User: The target is the magnesium transporter MgtE N-terminal domain-containing protein from Brachyspira.

Target sequence: MLKELLLPEIEDLIEQNQWEDISEILSLWQEAETADLITSIKKNEDKINIFKTLPKEYSIKVFPELVSIDQEHIIESMTDDEKKRIT

Starting nanobody, numbered sequentially: EVQLVESGGGLVQPGGSLRLSCAASGGTFSKSMMGWFRQAPGKEREFVAAIAIRIRITAYADSVKGRFTISADNSKNTAYLQMNSLKPEDTAVYYCAKFRPGGDLDWGQGTLVTVSS

This is the structural model for those sequences.
Amino acid sequence: MLKELLLPEIEDLIEQNQWEDISEILSLWQEAETADLITSIKKNEDKINIFKTLPKEYSIKVFPELVSIDQEHIIESMTDDEKKRIT
Amino acid sequence: EVQLVESGGGLVQPGGSLRLSCAASGGTFSKSMMGWFRQAPGKEREFVAAIAIRIRITAYADSVKGRFTISADNSKNTAYLQMNSLKPEDTAVYYCAKFRPGGDLDWGQGTLVTVSS
């Protein structure tokens, strides 16, 4: 619901590299809705930037809601220490 | 404790306008996302509009887009819903909401809007 209404605004923020503004909005959503938004983002680099900018405790709850391919791309972008926080 | 108090509801004729107010207390207003929801008799509560206050990004349900405008005044800790071109199907109890981290909502008590001849 919020994903469909706000996706154009989120895409504008992505183009402006306003990752902290995106994180402020998304951290107020249920984790499944944020995962659904990430599914809709076209570039893997943008998915990774969004995920890594989320508050850590929120992102731990978002990760299991992501589709498998997005989980894989995000994991591949991470250090071993970052991976431990999610798993 | 967050408290939300709606006001401005009432009886209005089709084509008329109303402005709803939601005064917020307790918690931080400027980094909040605030919204309006409505519930018609016998129906589920539905989303109407939301605003991310600091960054001034807004969202609207398709059924109200172009007719309703959400806004906020940080100096008064108040969100507003300007409702223009009102229709009988806009008749509902309107609830102010504040988004909490992780997607829970704080709710106001509601204000009744009746659009009828």

Reply: The structures and binding effects that follow are computed predictions, and only experiments could confirm them.

User: Does changing the binder's Lys31 to Arg and Pro101 to Glu weaken binding?

Reply: No, it is predicted to strengthen it, and this mutant becomes the working design. In CDR1, Lys31 only grazes the target's Glu24 and Leu28, whereas Arg31 lies against Glu24 and forms a salt bridge with it. In CDR3, position 101 trades the target's Leu28 for Tyr58. The new charge pair plausibly helps, but neither substitution is tested alone.

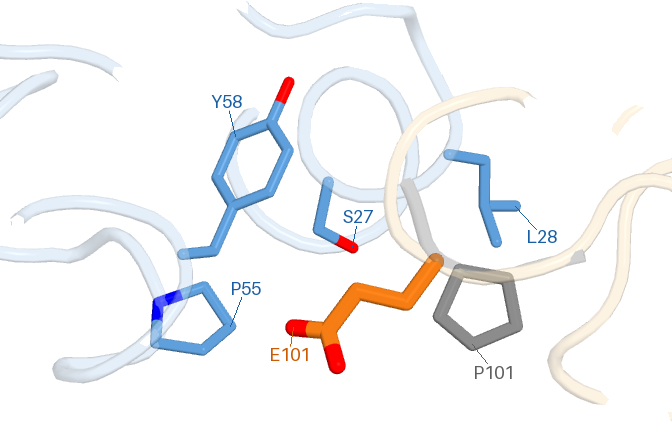
Pro101 to Glu near Leu28 and Tyr58, with the old side chain gray, the new one orange and target residues blue. The close-ups each come from a single predicted structure, whose polar contacts are dashed; only those that persist from model to model count as bonds in the text.

User: Which better describes the Gly103 to Ile mutant: a stronger binder than the working design, or a weaker one?

Reply: A far weaker one, by prediction. Gly103 in CDR3 makes a backbone-to-backbone hydrogen bond with the target's Leu28, and with isoleucine no reliable binding pose emerges. That close approach may need glycine's small size or flexibility.

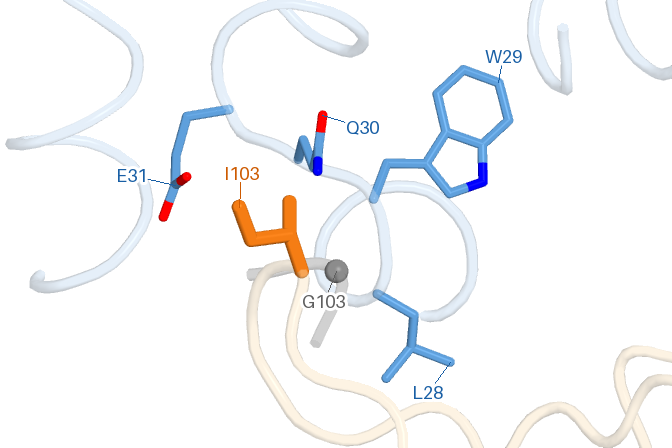
Gly103 to Ile, overlaid on the earlier pose, near the target's Leu28 and Trp29.

User: What is your verdict on Ile55 to Leu with Gly103 to Ile: a help, a hindrance, or neither?

Reply: A large predicted hindrance. Ile55 in CDR2 rests against the target's Asp21, Glu24 and Ile25, but the mutant has no convincing pose. Ile103 does this by itself, so we learn little about Leu55.

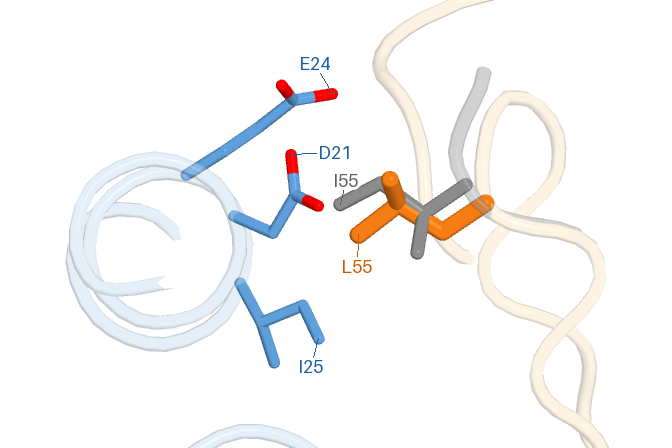
Ile55 to Leu beside the target's Asp21, Glu24 and Ile25.

User: Does Ile55 to Leu alone push affinity up or down?

Reply: Up, in the predictions, so it joins the working design. Leu55 keeps Asp21 and Ile25 but no longer packs against Glu24. Elsewhere, the binder's Phe99 gains the target's Leu28, while the binder's Ile57 loses Leu13. Leucine branches farther from the backbone, which may seat it better against this helix.

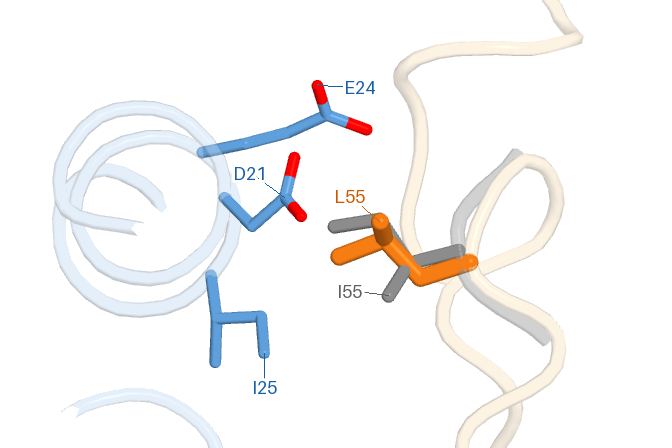
Ile55 to Leu with the target's Asp21, Glu24 and Ile25.

User: Does Gly102 to Asn weaken binding?

Reply: Yes, the predicted loss is large. Gly102 in CDR3 bonds backbone to backbone with the target's Ser27; Asn102 leans on Glu31 instead. The binder's Met33 gains Leu28, but Phe99 loses it and Glu101 leaves Tyr58. Adding a side chain seems to shift the loop.

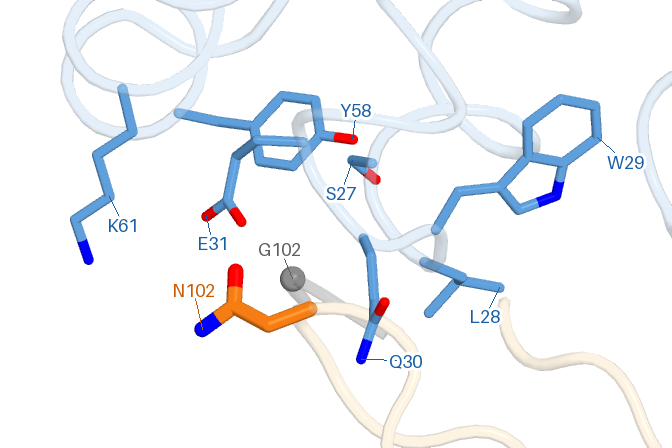
Gly102 to Asn near the target's Ser27 and Glu31.

User: Is the Ile57 to Met mutant a stronger binder or a weaker one?

Reply: A weaker one, as modelled. Ile57 in CDR2 sits against the target's Glu9, and methionine reaches Leu6 and Ile25 as well. Extra contact does not guarantee a better fit, and pinning down a flexible side chain may cost more than it returns.

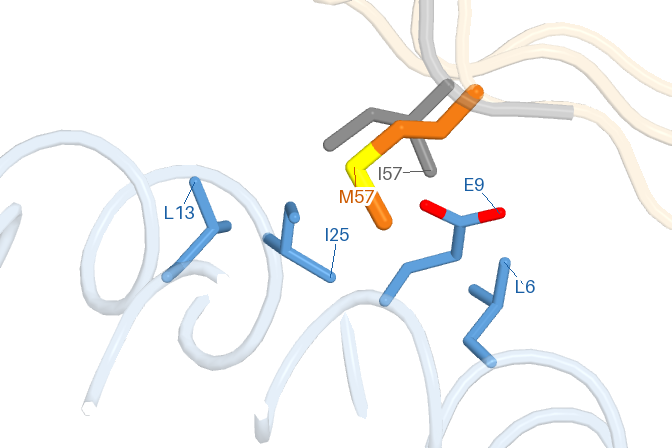
Ile57 to Met among the target's Leu6, Glu9, Leu13 and Ile25.

User: Would Leu55 to Ile with Gly103 to Tyr help, hinder, or neither?

Reply: It is expected to hinder greatly. No dependable pose remains to show the packing at 55 or the backbone bond at 103. Earlier designs dock with Ile55, so the bulky tyrosine is the likelier cause.

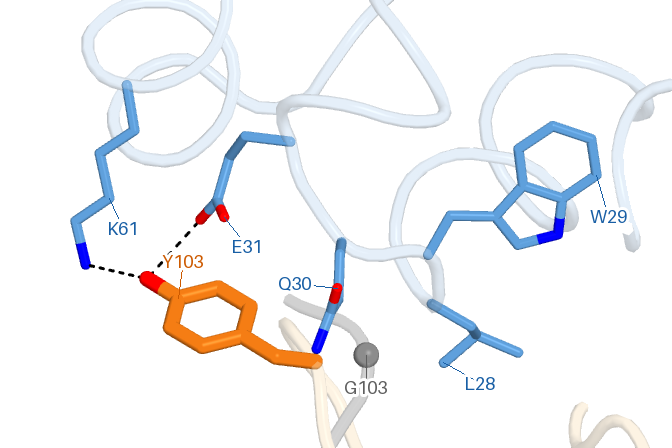
Gly103 to Tyr near the target's Leu28, Trp29 and Gln30.

User: I'd welcome your opinion on whether Arg54 to Ser moves affinity up or down.

Reply: Far down, by prediction. Arg54 in CDR2 forms salt bridges with the target's Asp21 and Glu24, roughly a helical turn apart. Serine is short and uncharged, and the mutant finds no reliable pose, suggesting that these bridges anchor the binder.

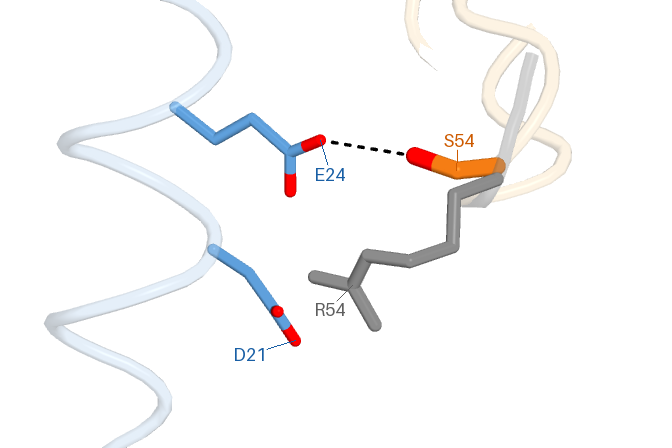
Arg54 to Ser opposite the target's Asp21 and Glu24.

User: Does Gly103 to Lys weaken binding?

Reply: Yes, sharply, in the model. The backbone bond to the target's Leu28 gives way to one with Gln30, which the binder's Asp104 also hydrogen-bonds. Phe99 loses Leu28 and Glu101 loses Tyr58. The loop apparently rearranges, and its new bonds do not compensate.

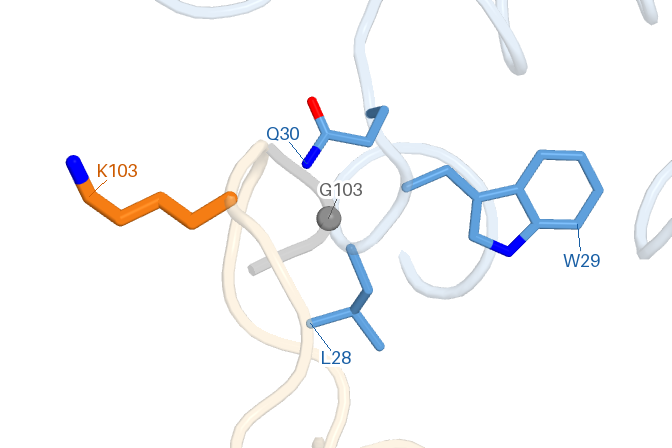
Gly103 to Lys by the target's Leu28, Trp29 and Gln30.

User: Do Ala59 to Arg and Gly102 to Trp together make a stronger binder or a weaker one?

Reply: A much weaker one, the prediction says, with no credible pose. Ala59 in CDR2 nestles against the target's Leu5 and Leu6, an awkward place for a long, charged side chain. Tryptophan could disrupt the backbone bond from 102 to Ser27. Either might be responsible.

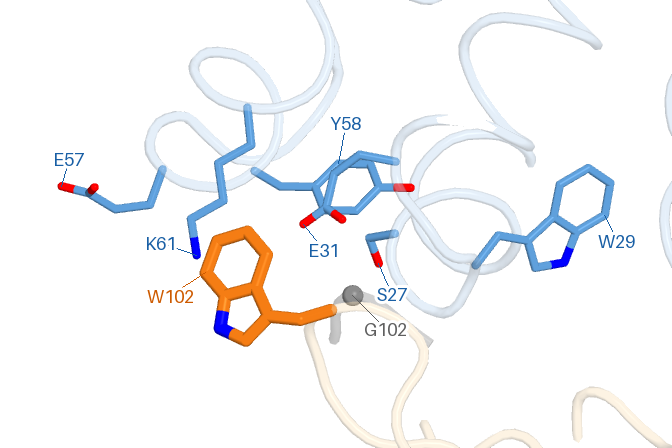
Gly102 to Trp, overlaid on the earlier pose, near the target's Ser27, Trp29 and Tyr58.

User: And your verdict on Ala50 to Ile: help, hindrance, or neither?

Reply: A predicted help, and it is carried forward. Ala50 in CDR2 has no consistent target contact, while Ile50 just brushes the target's Leu2. Meanwhile the binder's framework residue Phe47 loses Leu2, and Ala59 loses Leu6. Isoleucine may fill spare hydrophobic space, but the contacts do not really explain the gain.

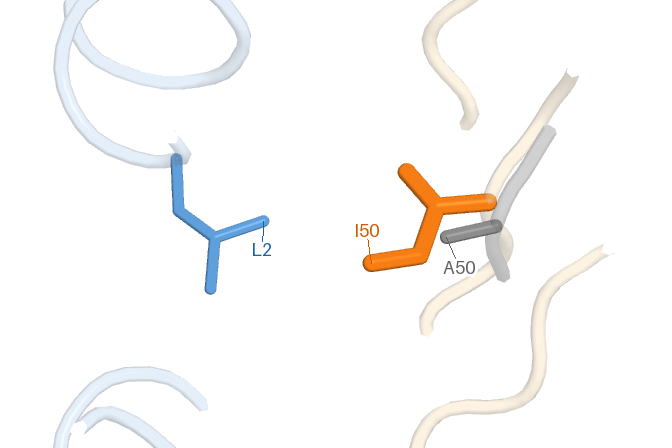
Ala50 to Ile near the target's Leu2.

User: Does Arg100 to Lys with Leu105 to Tyr send affinity up or down?

Reply: Down, as computed. Both lie in CDR3. Arg100 skims the target's Ser27 and Leu28, and lysine skims only Leu28. Tyr105 grazes the target's Met1, where leucine makes no lasting contact. The binder's Glu101 also loses Tyr58. The two substitutions' effects cannot be separated.

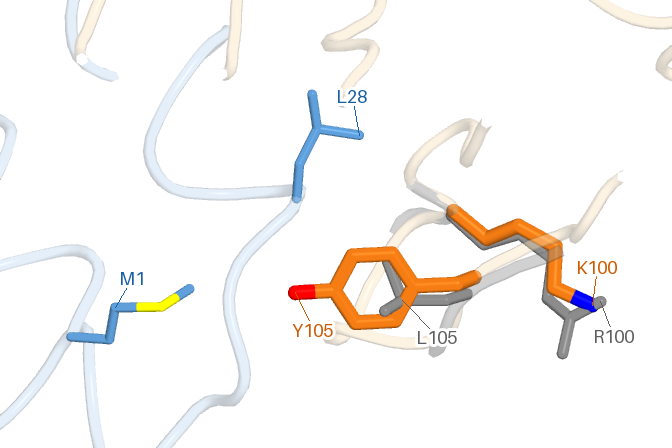
Arg100 to Lys and Leu105 to Tyr, with the target's Met1 and Leu28.

User: Does Glu101 to Thr weaken binding?

Reply: No, predicted binding looks unaffected, and Glu101 stays. Glutamate packs against the target's Tyr58, whereas threonine only lightly touches Ser27, Leu28 and Tyr58. Neither the negative charge nor that firmer packing seems essential.

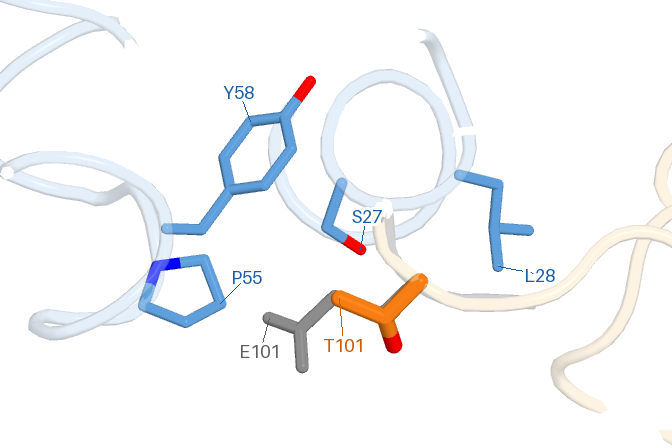
Glu101 to Thr near the target's Ser27, Leu28 and Tyr58.

User: Which describes Arg54 to Ser with Gly103 to Asp: a stronger binder or a weaker one?

Reply: A far weaker one in the model, with no trustworthy pose. The mutant gives up the arginine that bridges the target's Asp21 and Glu24, and the glycine that bonds to Leu28. Ser54 alone is already very damaging, so aspartate's share is unknown.

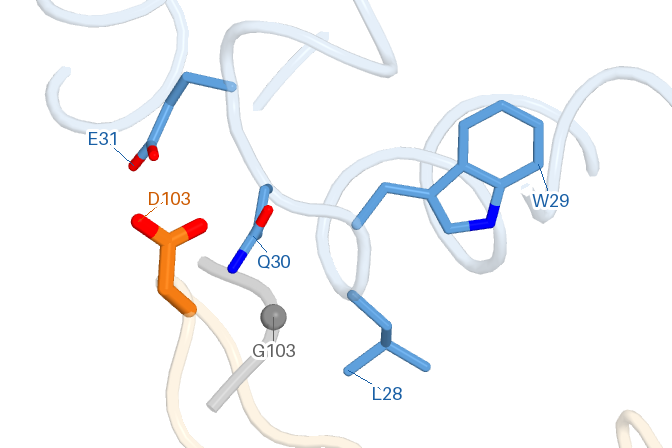
Gly103 to Asp, overlaid on the earlier pose, near the target's Leu28 and Glu31.

User: Is Ala52 to Val a help, a hindrance, or neither?

Reply: Neither, really, by prediction, so Ala52 stays. In CDR2, valine turns a glancing touch on the target's Ile25 into proper packing, but the binder's Phe99 loses Leu28. The two changes may offset each other.

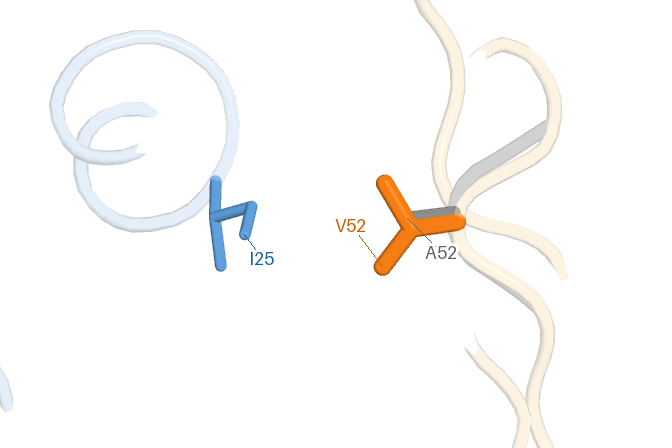
Ala52 to Val beside the target's Ile25.

User: Which way does Ser32 to Gln push affinity?

Reply: Down, the model suggests. Both side chains at this CDR1 position only graze the target's Leu28. Phe99 loses Leu28, but that also happens with Val52 at no overall cost, so the contacts leave the decline unexplained.

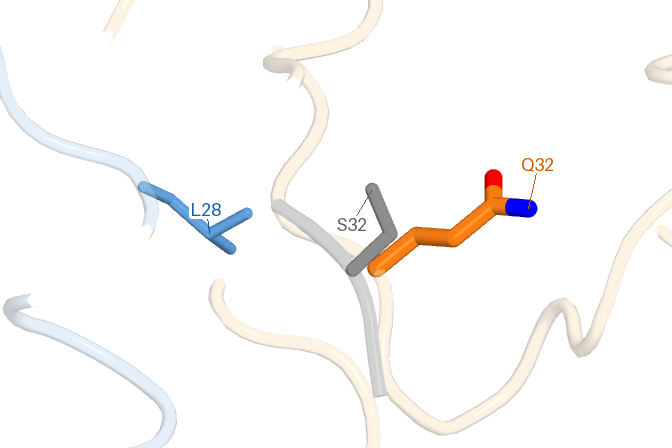
Ser32 to Gln near the target's Leu28.

User: Do Phe99 to His and Gly103 to Leu weaken binding?

Reply: Yes, the expected loss is large, and no reliable pose is found. Phe99 in CDR3 spans the target's Leu2 and Leu28, which the more polar histidine may suit less well. But every mutant replacing Gly103 fares badly, so Leu103 could be enough.

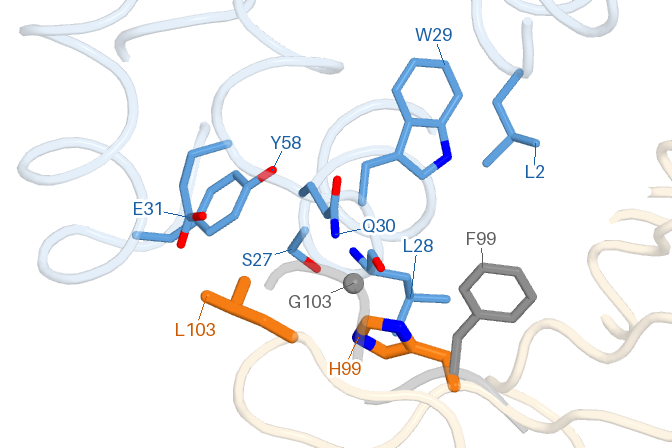
Phe99 to His and Gly103 to Leu, with the target's Leu2, Ser27 and Leu28.

User: Is the Ser30 to Asp mutant stronger or weaker than the working design?

Reply: Neither; it is predicted to bind equivalently, and Ser30 stays. Serine and aspartate both make only marginal contact with the target's Glu24, so this CDR1 position is probably too peripheral for the added charge to matter.

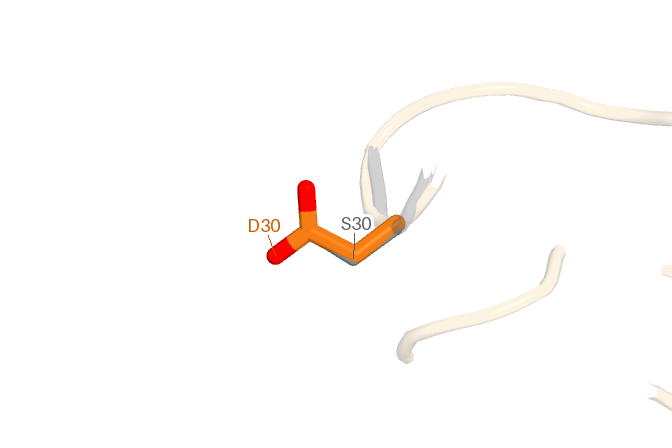
Ser30 to Asp, with no target residue close enough to be drawn.

User: Which design is best overall?

Reply: The working design carrying Lys31 to Arg, Ala50 to Ile, Ile55 to Leu and Pro101 to Glu. Its modelled interface is confident, and it is predicted to bind far better than the starting nanobody.

Final sequence: EVQLVESGGGLVQPGGSLRLSCAASGGTFSRSMMGWFRQAPGKEREFVAIIAIRLRITAYADSVKGRFTISADNSKNTAYLQMNSLKPEDTAVYYCAKFREGGDLDWGQGTLVTVSS

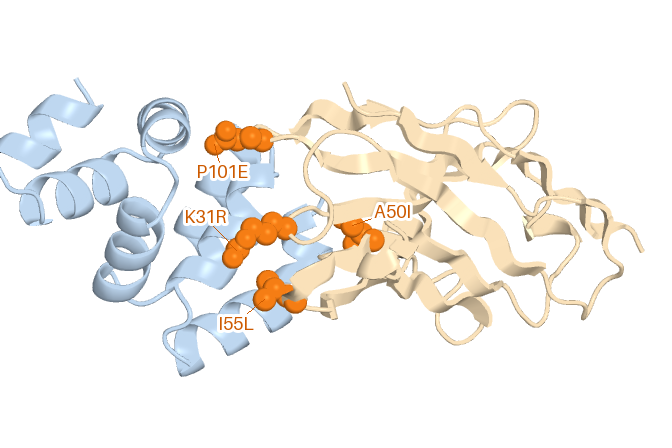
The final complex, target pale blue and binder pale orange, with side chains that differ from the start as orange spheres.

User: What does this target want from a binder?

Reply: The predictions favor positive charge facing the target's acidic helix: Arg54 bridging Asp21 and Glu24, with Arg31 also pairing with Glu24. They favor glycine at binder positions 102 and 103, where the backbone bonds to the target's Ser27 and Leu28.

Around these anchors they favor hydrophobic packing: the binder's Phe99 on Leu2 and Leu28, Met33 on Leu28, Phe47 and Ala59 on Leu5, and Leu55 on Asp21 and Ile25. Isoleucine is preferred to alanine at 50 and to methionine at 57. Binder positions 30, 52 and 101 tolerate the alternatives tried.

The changes to avoid, on these predictions, are removing Arg54 and adding side chains at 102 or 103, with smaller penalties for Gln32 and for Lys100 combined with Tyr105.